Interviewer: How does an antibody grip a patch where acidic side chains, a lysine, exposed backbone and greasy helix residues all lie close together? That is the problem posed by this iron-sulfur cluster assembly accessory protein from Arachidicoccus.

The target is: MDLIEVTPAAQAKIEALRAAAAEQGNPYLRLGARGGGCGVAVTYYLGFDKAEATDQVFSVAGIDCIINKGQLMQLQGIRLDYLETDSEQGFQFIPAAVS

The starting antibody Fv is: VH: QVQLQQSGAEVMKPGASVKISCKGTGYKFTDYYMEWVKQRPGHGLERIGEIFPQLGLVNYNEKFRGKATFTADKSSKTAYMQLSSLTSEDSAVYYCARTNALDDTMEYWGQGTSVTVSS VL: DVLMTQTPLSLPVSLGDQASISCRSSQSLVSDDGNNYLEWYLQKPGQSPKLLIYKASIRASGVPDRFSGSGSGTDFTLKISRVEAEDLGVYYCFQLRARPSTFGGGTKLEIK

Folding the sequences together gives this model.
């Protein structure tokens, strides 16, 4: 299985955005995580960025992605979705089930 | 004690492939990136790339993409680098090195494996 | 690729001398976290490289305090306050800021 999962809805939205980001010099989708220590909830984020020497580079669903190596284990198995309802729209991170 | 033990010297013909091993002991093998570094005689050091054994993730220096292939066997705690289509430019000493998880430094190094490509 | 230029290529010294080795990068090694991602390695004759300094100025565990690193941005220096016989070998700088990470060409510290 892939390091992360990307739903068709998220894939379509990312594809719609990536050409403009690549023209601005940010061809990779960065996935990140903060928090998760004692009593602090993990906060996930994404954005288009350049790859750095401390990143793991990988592809999923035709999307070139980067994750900082120090954050890999917090992000492993995350499912990236895109929610579009009448009341909200945006990317949603669904944490992995504990095995 | 962290130890990285590499396979022995190889003498190879042009066009062949060679597979170098690096066995890591004294630590949890799957939790750390393993780096590969090339040193040609009279030349400096070049980083080839790395593997994260737990997930099989690789990062290659683009110069070595297609030349080097990384694998790892979690049960034997051994990382491998295969070099394909050997030429005299591949004659070098090859090192494995384990990173430090916090700062990504190459903290522990193997003893090196000499590869000589000659006709 | 980030070019790492070391000077001098060869540095002859007498034991007990101070030694200074320069490393310059073709672009800044400062990350968003404020750190300079520059490392120094020593390769003694017949041995594997050994980490001396990381983040430009932090000594690795077990490295004597006669070794010090300094510099920021694109210009970095490794200093050895009193050279000992065990310090002889080739010193490499290494950047871990930009992909691909790259080594300098090396500086050989040798006896006059």
């Amino acid at each position: 299985m892939d390091l992360i999962e990307v739903t068709p809805a998220a894939q379509a939205k990312i594809e719609a955005l990536r050409a403009a980001a690549a023209e601005q010099g940010n061809p990779y989708l960065r996935l990140g995580a903060r928090g998760g220590g004692c009593g602090v909830a993990v906060t996930y984020y994404l954005g288009f960025d350049k790859a750095e020497a401390t990143d793991q580079v990988f592809s999923v669903a035709g999307i070139d992605c980067i994750i900082n190596k120090g954050q890999l284990m917090q992000l492993q198995g995350i499912r990236l979705d895109y929610l579009e309802t009448d009341s909200e729209q945006g990317f949603q991170f669904i944490p992995a089930a504990v095995s | 004690q962290v130890q990285l033990q590499q396979s022995g010297a190889e003498v190879m013909k042009p066009g062949a492939s060679v597979k170098i091993s690096c066995k890591g002991t004294g630590y949890k093998f799957t939790d750390y990136y393993m780096e590969w570094v090339k040193q040609r005689p009279g030349h400096g050091l070049e980083r080839i790339g790395e593997i994260f054994p737990q997930l099989g993730l690789v990062n290659y220096n683009e110069k070595f993409r297609g030349k080097a292939t990384f694998t790892a066997d979690k049960s034997s705690k051994t990382a491998y680098m295969q070099l394909s289509s050997l030429t005299s430019e591949d004659s070098a000493v090859y090192y494995c090195a384990r990173t430090n998880a916090l700062d990504d430094t190459m903290e522990y190094w193997g003893q090196g494996t000499s590869v000589t490509v000659s006709s | 690729d980030v070019l790492m230029t070391q000077t001098p290529l060869s540095l002859p010294v007498s034991l007990g001398d101070q030694a200074s080795i320069s490393c310059r990068s073709s672009q800044s090694l400062v990350s968003d976290d404020g750190n300079n991602y520059l490392e120094w390695y020593l390769q003694k004759p017949g041995q594997s490289p050994k980490l001396l300094i990381y983040k430009a100025s932090i000594r690795a565990s077990g490295v004597p305090d006669r070794f010090s690193g300094s510099g920021s941005g694109t210009d970095f220096t490794l200093k050895i306050s009193r050279v000992e016989a065990e310090d002889l070998g080739v010193y490499y700088c290494f950047q871990l800021r930009a992909r691909p990470s790259t080594f300098g060409g090396g500086t050989k510290l040798e006896i006059k």

Designer: Each part needs its own chemical partner. The structures and outcomes here are all computed predictions, not measurements. HC and LC mark the antibody's heavy and light chains, each numbered sequentially.

Initially, HC E50 and D104 form salt bridges with K69 on a target helix, HC F52 rests against target L72 and M73, and HC Y33 and N59 hydrogen-bond to Q56 on a target strand. The third LC binding loop meets the target loop around E52. This design is our first reference.

Interviewer: Does combining HC Y33->M, E35->D and E50->D with LC R99->Y gain or lose affinity?

Designer: It is predicted to lose a great deal, with no reliable binding pose. Methionine lacks the hydroxyl HC Y33 offers target Q56, aspartate shortens the reach toward target K69, and LC R99 had bonded to target D55's backbone. No single change can be blamed.

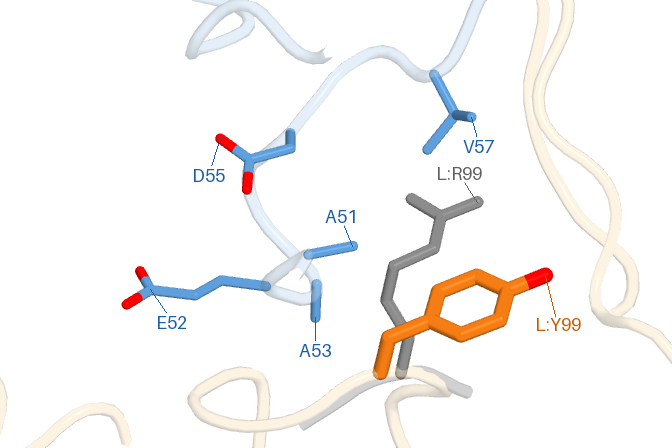
LC R99->Y near target A51, E52, A53, D55 and V57, with the old side chain gray, the new orange and the target blue. Here and below, any dashes link polar atoms that lie close in one sampled model; some don't hold up in repeat predictions, and the text doesn't count them.

Interviewer: Evaluate HC N59->H with LC L96->V, R97->L and S101->F: better, worse or equivalent?

Designer: Far worse in the prediction, and its placement is uncertain. Leucine cannot keep LC R97's salt bridge to target E52, and histidine may not reproduce HC N59's hydrogen bonds to target D55, Q56 and V57.

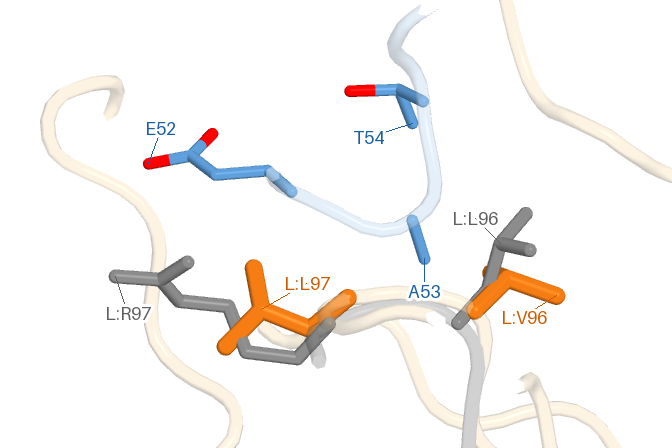
LC R97->L and L96->V, overlaid on the reference pose, beside target E52, A53 and T54.

Interviewer: Is HC E35->Y with E50->Y deleterious?

Designer: Yes, severely so in the model, which finds no convincing pose. HC E50 pairs with target K69, while HC E35 only grazes it. Two bulky, neutral rings probably make a poorer home for that lysine.

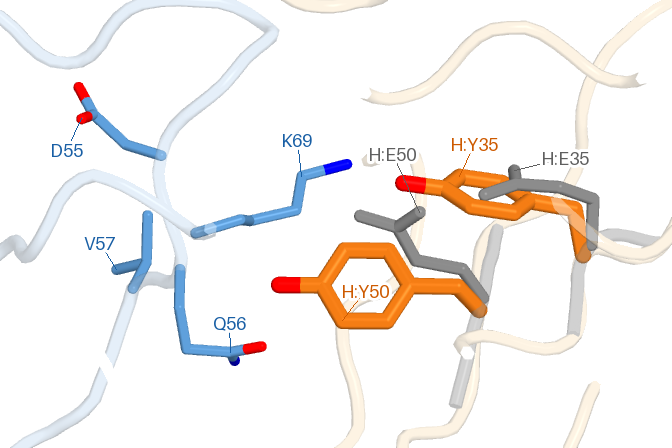
HC E50->Y and E35->Y, overlaid on the reference pose, with target D55, Q56, V57 and K69.

Interviewer: Does HC Y33->S alone gain or lose affinity?

Designer: Predicted affinity falls sharply, and the pose becomes unreliable. The tyrosine lies against target K69 and L72 while hydrogen-bonding to Q56. Serine keeps a hydroxyl but presumably lacks the reach and surface for those jobs.

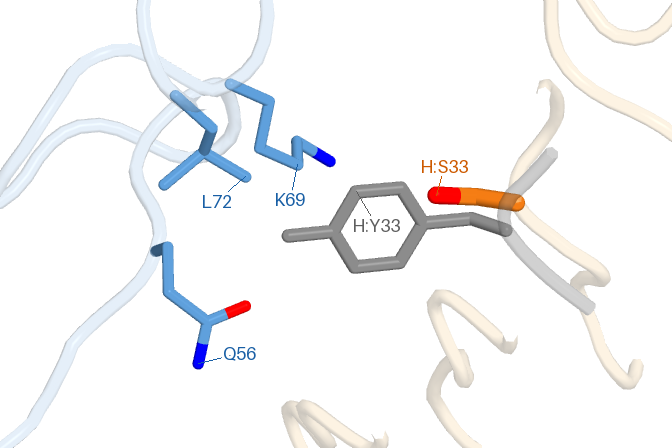
HC Y33->S beside target Q56, K69 and L72.

Interviewer: How does HC E35->D compare on its own?

Designer: It is predicted to be equivalent, so the reference stays. A marginal contact with target K69 disappears, suggesting this acid's length matters little. Elsewhere, HC A101 meets target K69 and LC Y37 meets T54, while LC L96 leaves A53.

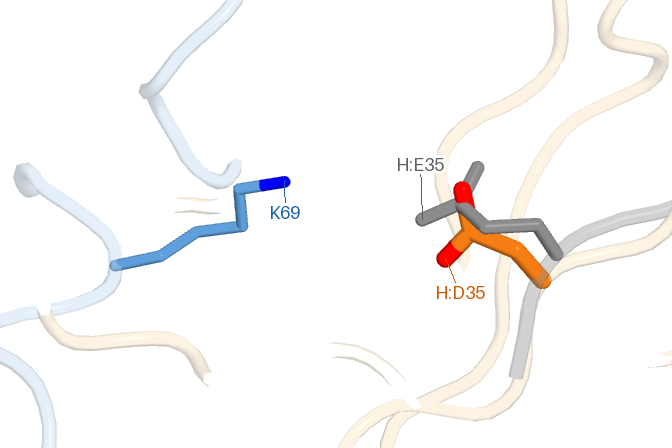
HC E35->D near target K69.

Interviewer: Is HC L55->N and N59->I, with LC R97->Y and S101->I, deleterious?

Designer: Yes, predicted binding is much poorer, without a settled pose. Isoleucine's side chain cannot make HC N59's hydrogen bonds to the target strand, and tyrosine lacks LC R97's charge for target E52. Both are plausible causes, but neither is isolated.

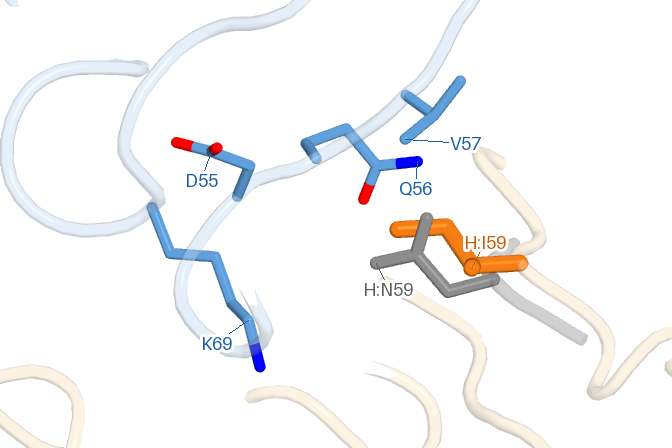
HC N59->I, overlaid on the reference pose, with target D55, Q56, V57 and K69.

Interviewer: Does LC L96->D gain or lose affinity?

Designer: It gains predicted affinity and becomes the reference. Leucine sat against target A53 and T54, which aspartate only brushes. Meanwhile, HC Y33 settles against target Q56 and LC Y37 against T54. The benefit may come from neighbors seating better, since the aspartate's own contacts don't explain it.

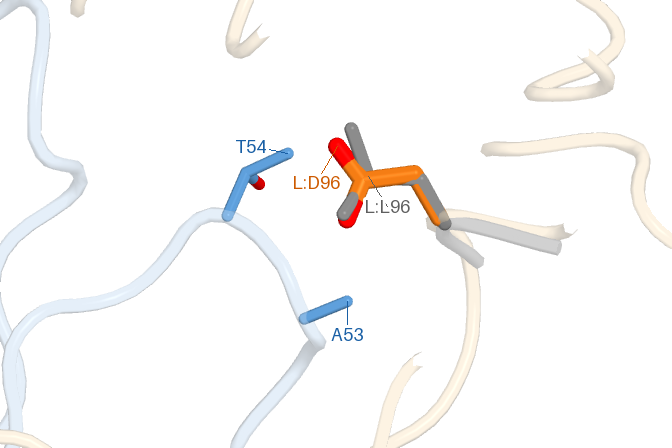
LC L96->D beside target A53 and T54.

Interviewer: What is the verdict on HC L55->V and L57->N with LC S31->T and S101->T?

Designer: A far worse predicted binder, with no dependable pose. HC L55 rests on target Q76, and HC L57 on Q56 and L72. Shortening one and making the other polar may weaken that packing, though the LC changes could contribute.

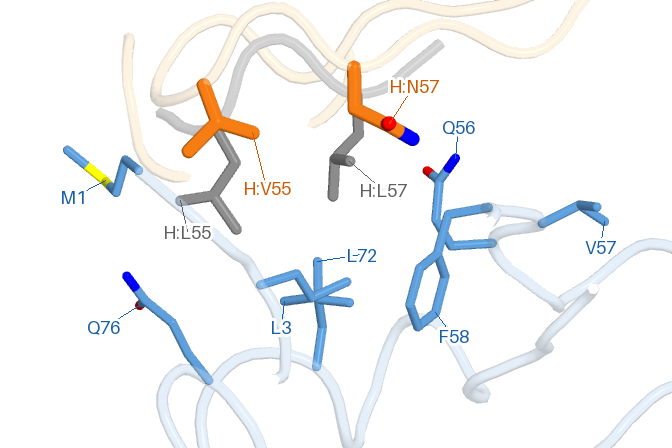
HC L55->V and L57->N, overlaid on the reference pose, near target L3, Q56, L72 and Q76.

Interviewer: Is HC Q54->I, V58->L and A101->L, with LC Y37->R, deleterious?

Designer: Yes, the model rates it worse. HC position 54 loses target M73, HC position 101 loses K69, and LC R37 scarcely reaches T54. HC Y33 also packs less against target Q56. HC L58 keeps its hydrogen bond to Q56, which comes from the antibody's backbone.

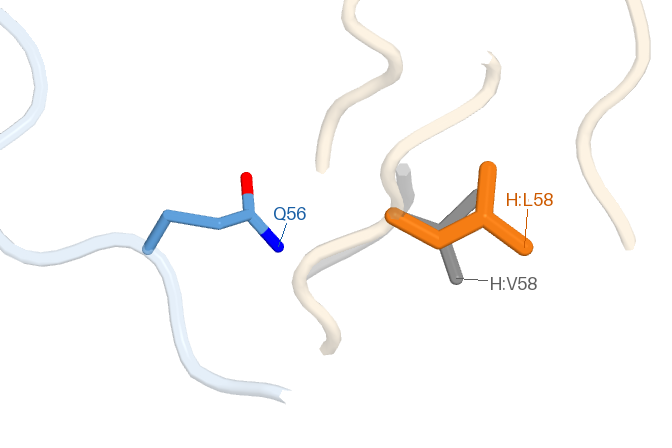
HC V58->L beside target Q56.

Interviewer: Does HC L55->Y with LC I58->N, R97->K and R99->I gain or lose affinity?

Designer: It is predicted to gain, and all four changes carry forward. Where leucine met only target Q76, HC Y55 also covers D2 and L3 and hydrogen-bonds to Q76. LC K97 preserves the salt bridge to target E52. LC I99 still lies along target A51 to A53 but gives up the bond to D55, and LC N58 makes no lasting contact. HC Q54's packing on target M73 and HC D104's on T54 fade. The tyrosine's wider coverage is a likely contributor, but the credit belongs to the group.

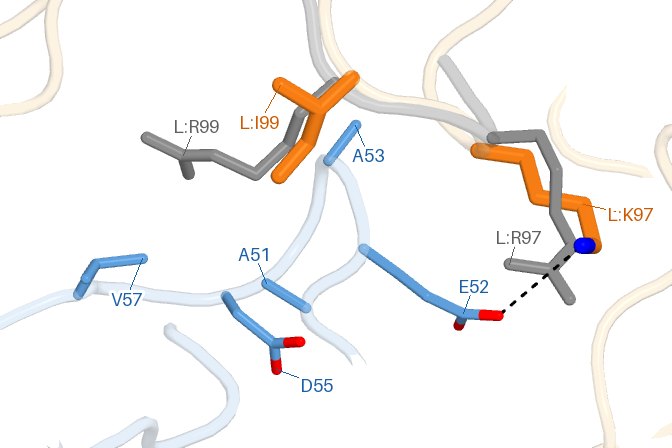
LC R99->I and R97->K with target A51, E52, A53, D55 and V57.

Interviewer: Is HC Y33->D with D104->L better, worse or equivalent?

Designer: Far worse, by prediction. HC D33 hardly reaches target Q56 or K69. HC L104 touches target T54 and K69 but cannot keep the salt bridge. HC V58 and N59 also lose their hydrogen bonds to target Q56, so the disruption spreads beyond the changed positions.

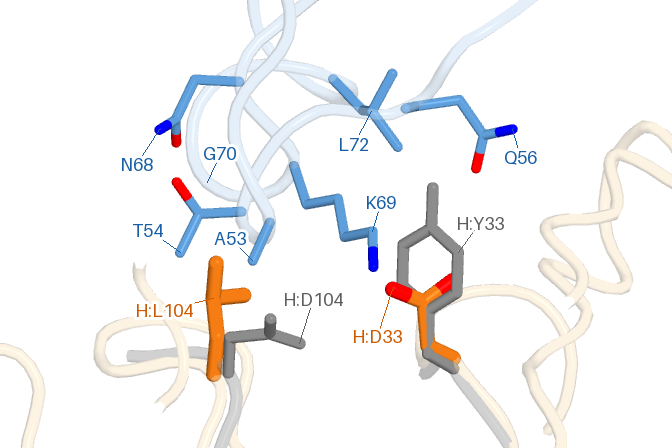
HC D104->L and Y33->D near target T54, Q56, K69 and L72.

Interviewer: Is LC S101->T deleterious?

Designer: Yes, it is expected to bind less well. Serine and threonine both just skim target A53, so the contacts don't account for the cost of the extra methyl group.

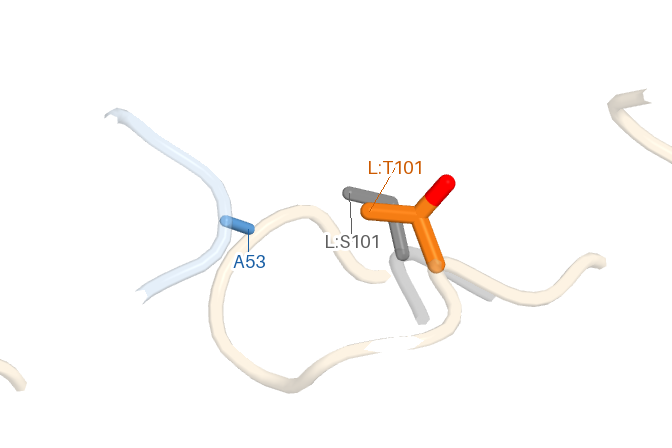
LC S101->T beside target A53.

Interviewer: Does HC Q54->K with V58->T gain or lose affinity?

Designer: The pair gains predicted affinity and becomes the reference. Glutamine was by now only grazing target M73 and Q76. Lysine, longer and tipped with a hydrogen-bond donor, lies against target M1 and bonds to Q76. HC T58 retains the backbone bond to target Q56. The new contacts point toward lysine, though it is not tried alone.

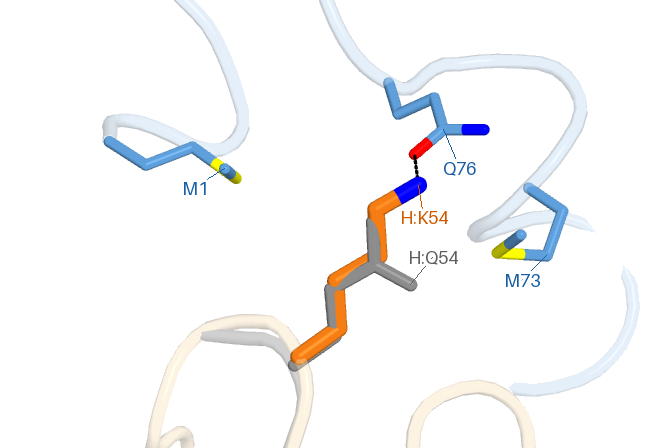
HC Q54->K with target M1, M73 and Q76.

Interviewer: How do you rate HC Y33->R?

Designer: As a much worse binder in the model. Arginine keeps the hydrogen bond to target Q56 but loses the packing on Q56 and L72, and puts positive charge beside K69. HC F52 also leaves target M73, and HC K54 loses its bond to Q76. Together with the serine result, this suggests that the position needs the ring as well as a hydrogen bond.

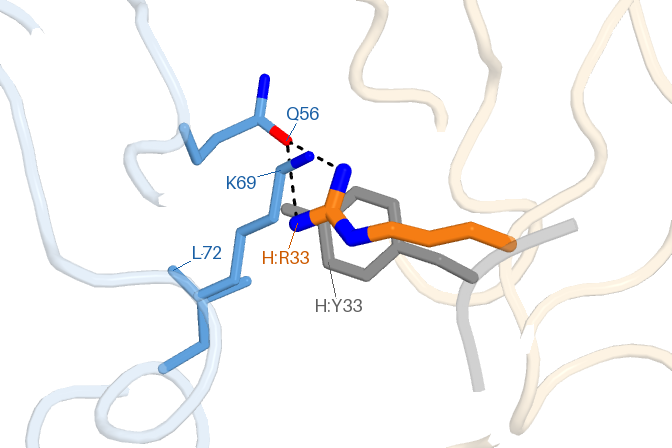
HC Y33->R beside target Q56, K69 and L72.

Interviewer: Is HC L57->G deleterious?

Designer: Yes, the predicted loss is large. Leucine presses on target Q56, which glycine hardly touches. HC K54 loses its bond to target Q76, and HC Y55 its contact with D2. I infer that leucine both fills space and steadies this loop.

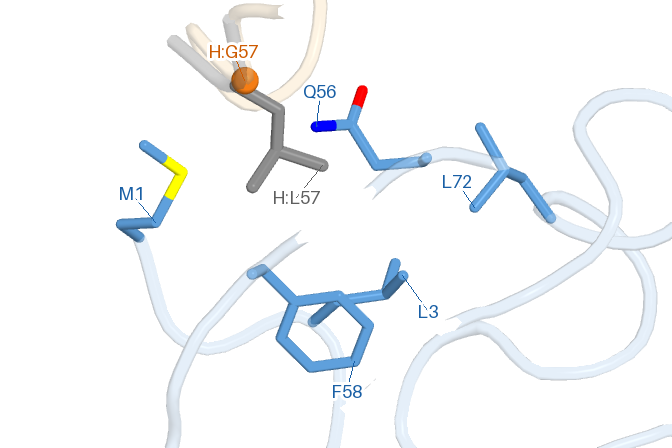
HC L57->G near target L3, Q56, F58 and L72.

Interviewer: Does HC E50->W with K54->Y gain or lose affinity?

Designer: It loses heavily in the prediction. HC W50 touches target K69 and bonds to Q56, but forfeits the salt bridge. HC E35 pairs with K69 instead, yet HC N59 loses its bonds to target D55 and Q56, perhaps crowded by the large ring. HC Y54 also gives up lysine's hold on target M1 and Q76.

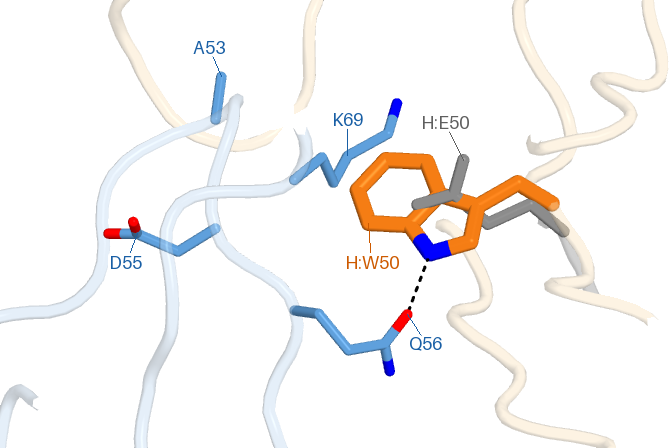
HC E50->W with target A53, D55, Q56 and K69.

Interviewer: Evaluate HC Y55->N: better, worse or equivalent?

Designer: A worse predicted binder. Tyrosine spans target M1, D2, L3 and Q76, while asparagine makes only glancing contacts. Both HC positions 54 and 55 lose their hydrogen bonds to Q76. This single change supports the value of a large ring here.

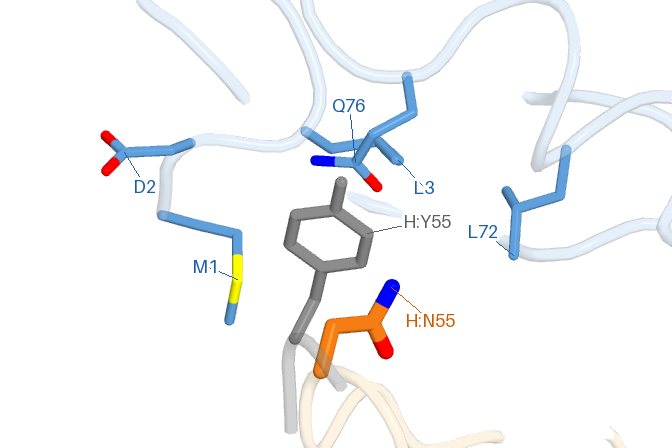
HC Y55->N with target M1, D2, L3, L72 and Q76.

Interviewer: Which design comes out best overall?

Designer: The one carrying HC Q54->K, L55->Y and V58->T with LC I58->N, L96->D, R97->K and R99->I. It is predicted to bind far better than the start, with a confidently modelled interface.

Its sequence is: VH: QVQLQQSGAEVMKPGASVKISCKGTGYKFTDYYMEWVKQRPGHGLERIGEIFPKYGLTNYNEKFRGKATFTADKSSKTAYMQLSSLTSEDSAVYYCARTNALDDTMEYWGQGTSVTVSS VL: DVLMTQTPLSLPVSLGDQASISCRSSQSLVSDDGNNYLEWYLQKPGQSPKLLIYKASNRASGVPDRFSGSGSGTDFTLKISRVEAEDLGVYYCFQDKAIPSTFGGGTKLEIK

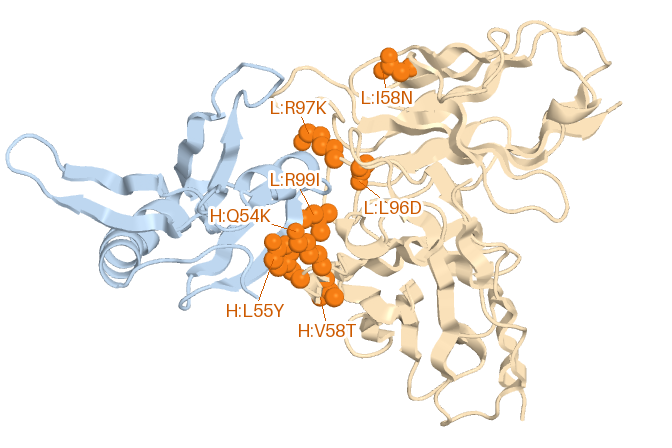
The whole final complex, with the target pale blue, the antibody pale orange and side chains that differ from the start as orange spheres.

Interviewer: What does this target want from a binder?

Designer: The predictions favor a core built around target Q56 and K69. HC Y33 supplies a ring and a hydrogen bond, HC L57 supplies hydrophobic bulk, and HC N59 bonds to the strand. Acids at HC 50 and 104 pair with target K69, while HC F52 covers L72 and M73. The support for HC 50, 59 and 104 comes from contacts and grouped changes, and HC F52 is never varied.

At the edges, they favor tyrosine at HC 55 and a long donor such as lysine at HC 54, reaching target Q76 and the first residues of the target chain. They also favor a positive charge at LC 97 for target E52, and aspartate over leucine at LC 96.

They argue against shrinking HC 33, 55 or 57, putting arginine at HC 33 beside target K69, removing that lysine's acidic partners, or enlarging LC S101.